Changing a nanobody against a bacterial flavodoxin reductase

The target is a bacterial protein, or possibly one domain of it, from flavodoxin reductase (ferredoxin-NADPH reductase) family 1.

Target sequence: MDHVLSTARAQGWPEDRLHYEFFGTVVVKTDQDQSFRVKLASSGRIILVPQEKTVVQALAAAGVEVPTSCEQGVCGTCLTRVLEGEPDHKDFYLTTAEQAANDQFMPCCSRSKSPMLVLDL

The binder is a 123-residue nanobody, with starting sequence: QVQLQESGGGLVQPGGSLRLSCAASGDISGIHTVGWYRQAPGHQRELVAVKRDDGRTNYTESVKGRFTISRDNARKMVYLQMNSLKPEDTAVYYCNAFQAIYDGGERYDYYYWGQGTQVTVSS

Computed backbone of the complex, before any changes:
Amino acid sequence: MDHVLSTARAQGWPEDRLHYEFFGTVVVKTDQDQSFRVKLASSGRIILVPQEKTVVQALAAAGVEVPTSCEQGVCGTCLTRVLEGEPDHKDFYLTTAEQAANDQFMPCCSRSKSPMLVLDL
Amino acid sequence: QVQLQESGGGLVQPGGSLRLSCAASGDISGIHTVGWYRQAPGHQRELVAVKRDDGRTNYTESVKGRFTISRDNARKMVYLQMNSLKPEDTAVYYCNAFQAIYDGGERYDYYYWGQGTQVTVSS
């Protein structure tokens, strides 16, 4: 039942949209807007999610499988816990309150507002 | 429990328009997401359009710009406006509603389906 409130985030938004600020171990100044990184909590692996790939696709390319079924954000099969970071929710499965808690997301369709997400994988 | 009934299907020429309606009955107050799916003979049922209770929508690529999902909570209706219809849109169209219910700290997902309405676009 106990909930520990401990989230610290650096915030900054470059005006030209070519700059991202990362919270964590990697600072990436990218010329490709919309890419971001995911960190796997179990191994510490950091995987780039490029603009043209979903999180599930980027994980699969790196040999990390997440269960999927619909891949359209409607069924909940890919639901993944988020330990750090702020998802950009695009799913049709989580309630508005669940999305706002930012402690889970749908990697088949959702992305990130922060430069990195730390996933419970 | 929620019951869904589709109407508004029919035969239409290519380039024509149809508006599908889905009447909901029962307790719709907890419905989080509504949607339209379609199934052509020999094919799997596929998502066409989906709408959240916060207004976010999405469409399968082949219908973007031509189809519009909407919801009228006062009338307990879900609609699909289909414009610029193509022979490839021929299918049985199903209304769908999704409800998430918490019981004892557990989330339970309920999916409700209508019986379908036929849309035929003759070439």

The site is mostly loop (target Q72, V74, C75 and H89 through T95), with T96, E98 and Q99 in helix. It offers the aromatic rings of F92 and Y93, backbone groups available for hydrogen bonding, and a few charges. Numbering is sequential along each chain and follows no antibody scheme. All structures and binding outcomes here are computed, not measured at the bench.

Every change is made to the binder, on the current lead, and judged against that lead. The starting design holds this role first.

R52G+D54E is predicted to make no real difference to binding. In CDR2, binder R52 hydrogen-bonds to target T96 and the backbone of D91 and L94, and lies against F92. Glycine only grazes F92, but the longer E54 now bonds to T96. The pose shifts, and binder R56 trades its backbone bond at target H89 for one at K90. These replacements may offset the loss. The starting design stays the lead.

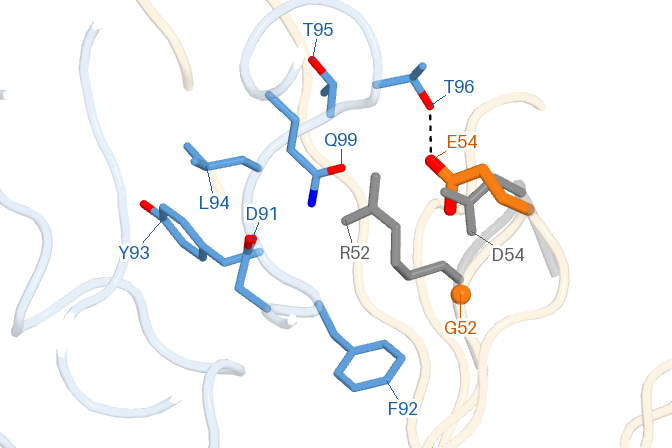
R52G+D54E near target D91, F92, L94 and T96, with old side chains gray, new ones orange and target residues blue. These views use one predicted model apiece and draw its polar contacts as dashes; the text goes by what most predictions agree on, which may be fewer bonds.

In the H32T+Y111V variant, the predicted hold on the target is much weaker. No reliable pose emerges. In the lead, H32 of CDR1 rests against target Y93, L94 and T95 and bonds to the L94 backbone, while Y111 of CDR3 bonds to the V74 backbone. Both replacements are short and branched, and valine has no polar group. Lost reach is a plausible cause, though either change could be responsible.

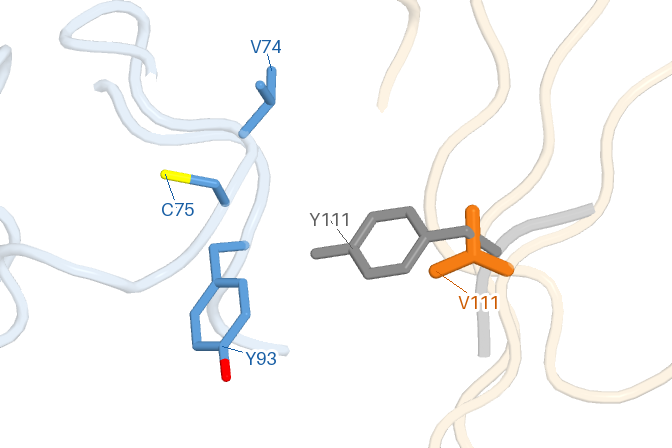
Y111V laid onto the earlier pose, with target V74, C75 and Y93.

For Y102S+D109Y, predicted affinity falls relative to the current lead. This variant also lacks a dependable pose. Both positions are in CDR3, where Y102 bonds to target E98, and D109 both touches and bonds to target Y93. Serine may be too short to reach E98, and tyrosine may crowd the space that suited a small carboxylate.

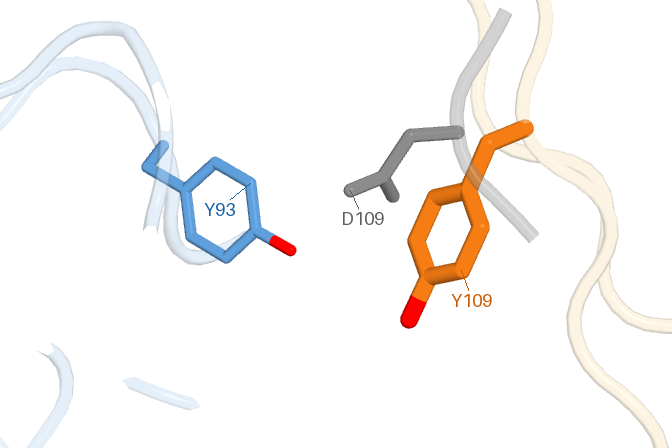
D109Y laid onto the earlier pose, with target Y93.

Expected effect of R52S on affinity: none. Serine keeps contact with target F92 but gives up the arginine's hydrogen bonds. The pose shifts, binder R56 again moves from the target H89 backbone to that of K90, and binder H32 loses its Y93 contact and L94 bond. The contacts do not explain why this costs so little. The lead is unchanged.

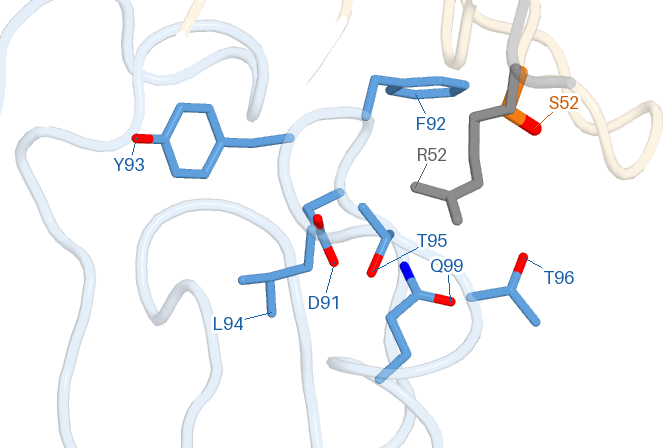
R52S with target D91, F92, L94 and T96.

The T33V+Y111R variant is predicted to bind the target better. In CDR1, T33 bonded to the target F92 backbone, whereas valine, similar in shape but nonpolar, nestles against that residue. R111 retains the tyrosine's bond to the target V74 backbone, a job that suits a long hydrogen-bond donor. As the pose shifts, binder H32 loses its packing against Y93 and its L94 bond, and binder R56 leaves K90. A greasier contact at F92 may help, but the credit cannot be divided. Both changes go into the new lead.

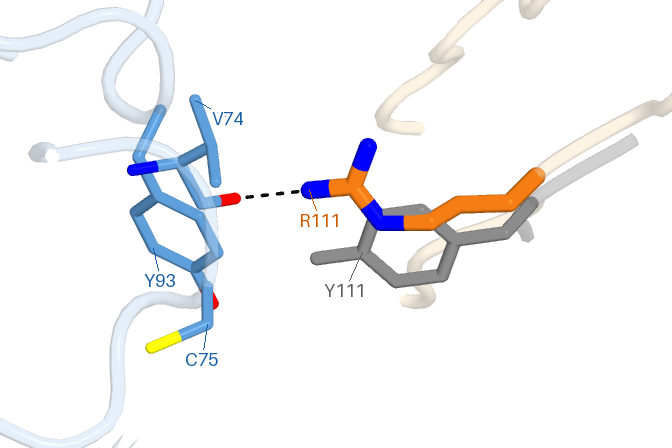
Y111R with target V74, C75 and Y93.

R56Y+A100Q is expected to impair binding severely. In the current lead, R56 of CDR2 bonds to the target H89 backbone and to Q99. The variant takes a different pose, with Y56 against target L94 and T95 and bonded to the L94 backbone. Q100 in CDR3 finds no lasting partner, where alanine had brushed target T95. Losing the arginine's link between loop and helix may be what unseats the binder, although Q100 could contribute.

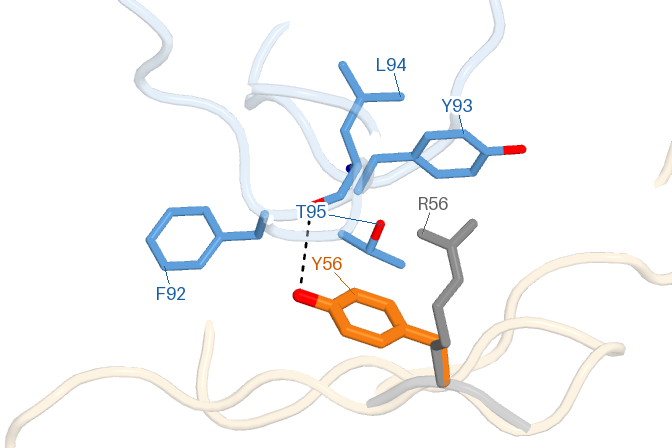
R56Y with target F92, Y93, L94 and T95, the old binder laid onto the new pose.

With R52K+D54V, the modelled hold on the target is much weaker. In a shifted pose, lysine keeps the F92 contact and L94 backbone bond and reaches target Q99, but loses D91 and T96. V54 drops the aspartate's faint contact with T96. Keeping the positive charge is not enough in this pair, perhaps because an amine cannot spread hydrogen bonds as a guanidinium does, or because valine disturbs the loop.

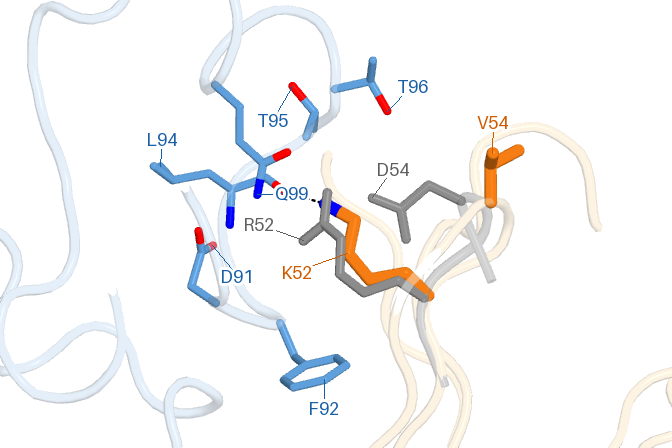
R52K+D54V with target D91, F92, L94, T96 and Q99, the old binder laid onto the new pose.

For T57G, computed affinity stays level. This CDR2 position only skims target F92 with either residue, so the side chain seems to contribute little, although the variant adopts a different pose. The change is not kept.

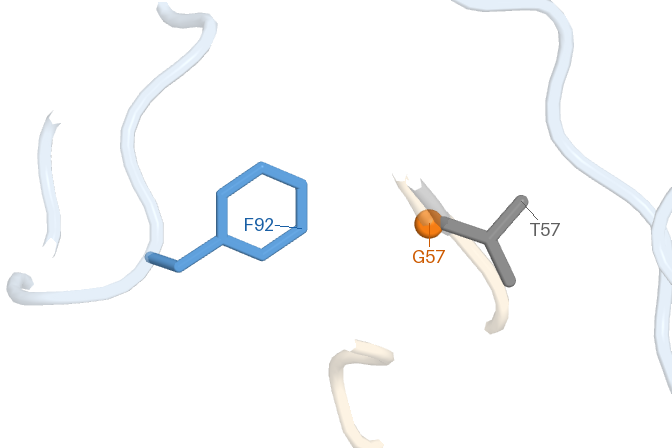
T57G with target F92, the old binder laid onto the new pose.

Expected effect of H32R+R52A on affinity: strongly detrimental. In the current lead, H32 bonds to the target Y93 backbone and touches T95. R32 lies along L94 and T95 without that bond, and A52 keeps only the F92 contact. The pose shifts, and binder R56 swaps the target H89 backbone for that of D91. Removing hydrogen bonds from CDR1 and CDR2 together may leave this loop of the target too loosely held.

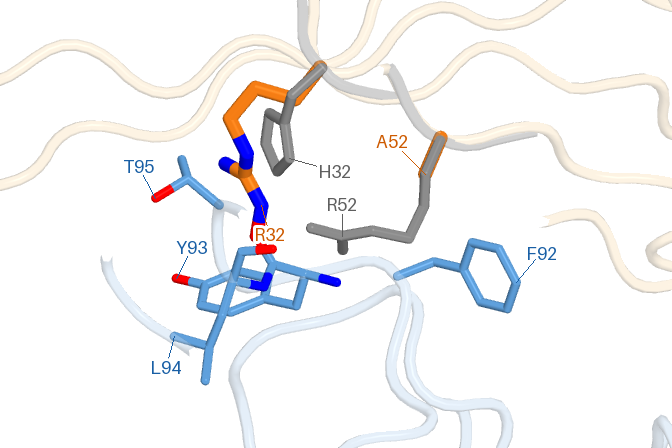
H32R+R52A with target F92, Y93, L94 and T95, the old binder laid onto the new pose.

N58K+F98L comes out as a better predicted binder. In CDR2, K58 keeps the asparagine's contact with target F92 and adds a bond to the Q72 backbone. Lysine suits this arrangement, with a hydrocarbon stem for packing and an amine at its tip. In CDR3, the smaller L98 still meets target Y93, so an aromatic ring appears unnecessary there. The pose shifts, and binder R52 gains a bond to Q99. Neither change is tested alone, and both join the lead.

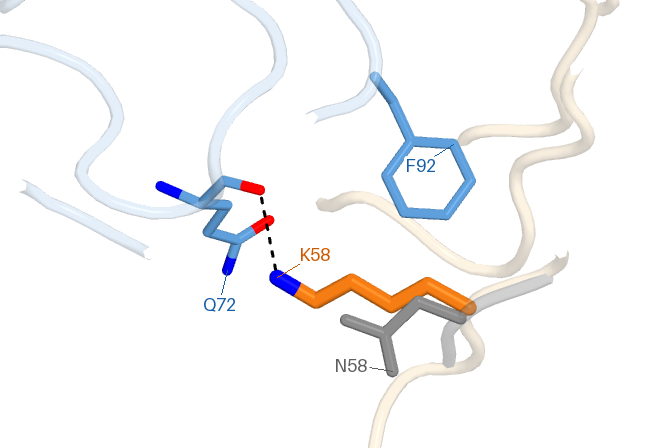
N58K with target Q72 and F92.

D109E is predicted to improve binding. Like aspartate, glutamate touches and hydrogen-bonds to target Y93, while binder R107 loses its own contact and backbone bond with that residue. The extra methylene may place the carboxylate more comfortably, but the contacts alone do not show why this is a gain. D109E is carried forward.

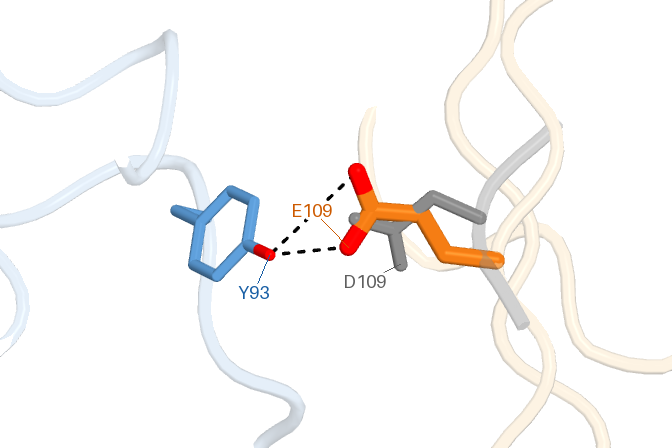
D109E with target Y93.

In the R52V+D54P variant, the predicted hold is far weaker. No trustworthy pose is found. Valine cannot supply the bonds that R52 makes to target D91, L94, T96 and Q99. D54 only grazes T96 and Q99, but proline restricts the backbone and could reshape CDR2.

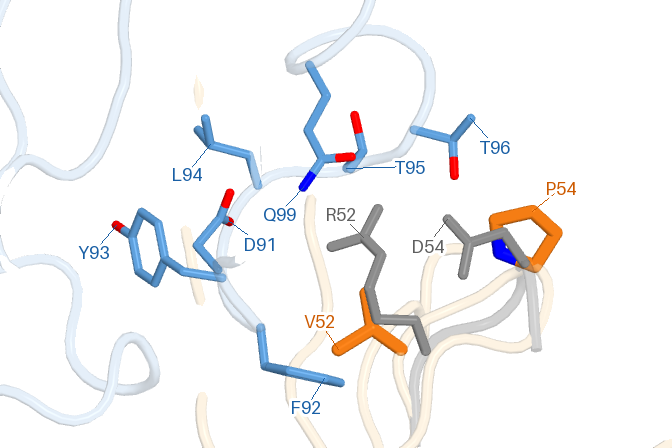
R52V+D54P laid onto the earlier pose, with target D91, F92, L94, T96 and Q99.

For R52V alone, predicted affinity falls. Valine retains only the F92 contact. Binder D54 picks up a bond to target T96, and R56 gains a backbone bond and salt bridge with D91 while releasing H89. Binder V33 also loses F92, and D53 loses T96. The drop is smaller than with D54P included, suggesting that proline adds harm of its own. Since glycine and serine were tolerated in the starting design, the cost here may reflect valine's branched shape or a lead that now relies more on R52.

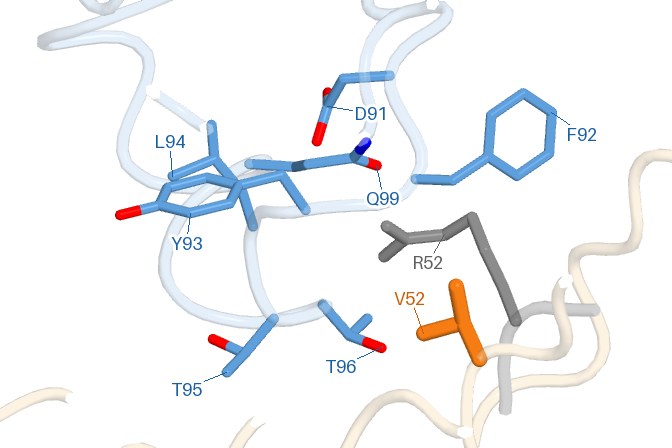
R52V with target D91, F92, L94, T96 and Q99.

Expected effect of V50T+R56P on affinity: a large loss. The binder has no convincing placement. Threonine puts a hydroxyl where V50 of CDR2 made a nonpolar contact with target F92. Proline cannot make the R56 bonds to target H89 and Q99, and may distort the loop. Either could account for the result.

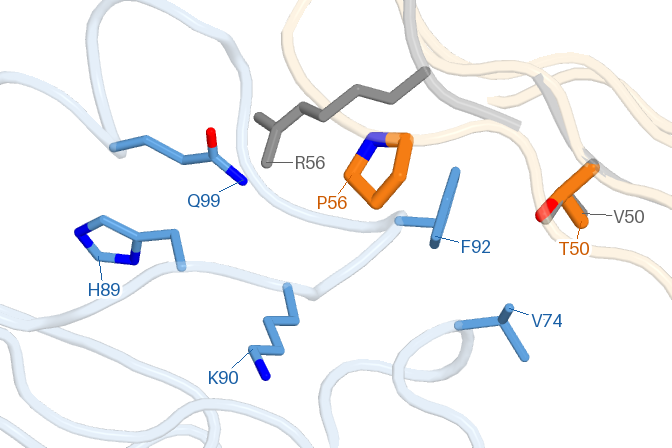
V50T+R56P laid onto the earlier pose, with target H89, K90, F92 and Q99.

The R56K+R107Q variant is modelled to bind much worse. K56 settles against target F92 and loses the H89 and Q99 bonds. In CDR3, Q107 still touches target E98, but a neutral hydrogen bond replaces the salt bridge. In the shifted pose, binder Y102 loses its bond to E98, while binder E109 loses its bond to Y93 and sits close to the like-charged E98. R107 may therefore help by buffering neighbouring acids, though the loss of R56 clouds that reading.

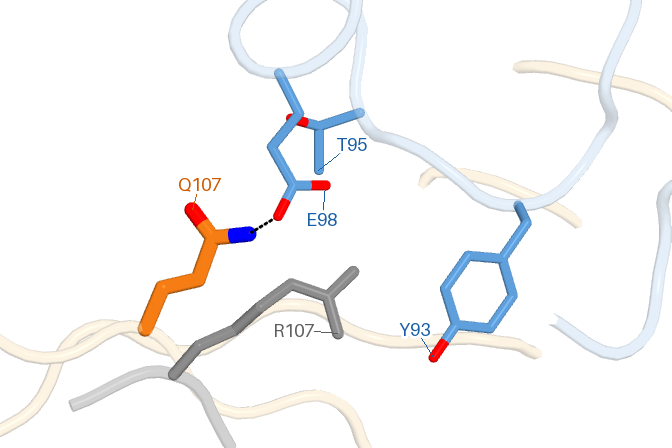
R107Q with target Y93, T95 and E98.

D53N+L98P is predicted to impair binding badly. Its pose cannot be settled. In the lead, D53 of CDR2 bonds to target T96, and binder L98 leans on target Y93. Asparagine could still hydrogen-bond but lacks the charge, while proline offers less reach and may kink the base of CDR3. The two effects cannot be separated.

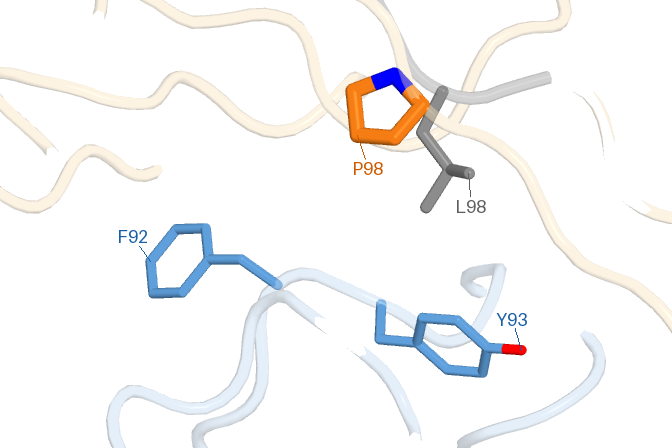
L98P laid onto the earlier pose, with target F92 and Y93.

The best design overall is T33V+N58K+F98L+D109E+Y111R. It has a confidently modelled interface and is predicted to bind far better than the start.

Final sequence: QVQLQESGGGLVQPGGSLRLSCAASGDISGIHVVGWYRQAPGHQRELVAVKRDDGRTKYTESVKGRFTISRDNARKMVYLQMNSLKPEDTAVYYCNALQAIYDGGERYEYRYWGQGTQVTVSS

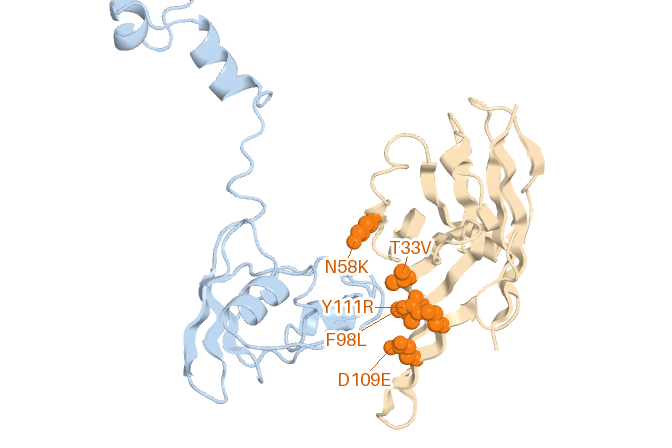
The final complex, with the target pale blue, the binder pale orange and side chains that differ from the start as orange spheres.

The predictions favor a nonpolar centre ringed by hydrogen bonds, though many preferences rest on paired changes. Target F92 is covered by binder V33 and V50, together with R52 and K58. Target Y93 takes a hydrophobic side chain at binder position 98, where leucine serves, and a carboxylate at 109, with glutamate preferred to aspartate. Binder H32 holds the Y93 backbone and rests against T95.

Around that centre, the favored side chains are long donors that reach the target backbone: R52 to D91 and L94, R56 to H89, K58 to Q72 and R111 to V74. Framework L47 also touches target Q72. On the helix, target T96 and Q99 are met by binder R52, D53 and R56, and target E98 by Y102 and the positive charge of R107.

The predictions argue against valine at binder position 52, although glycine and serine were tolerated there in the starting design. They also discourage prolines in the contacting loops, replacing R56, and leaving E109 near target E98 without a balancing charge, although each was seen only in paired changes.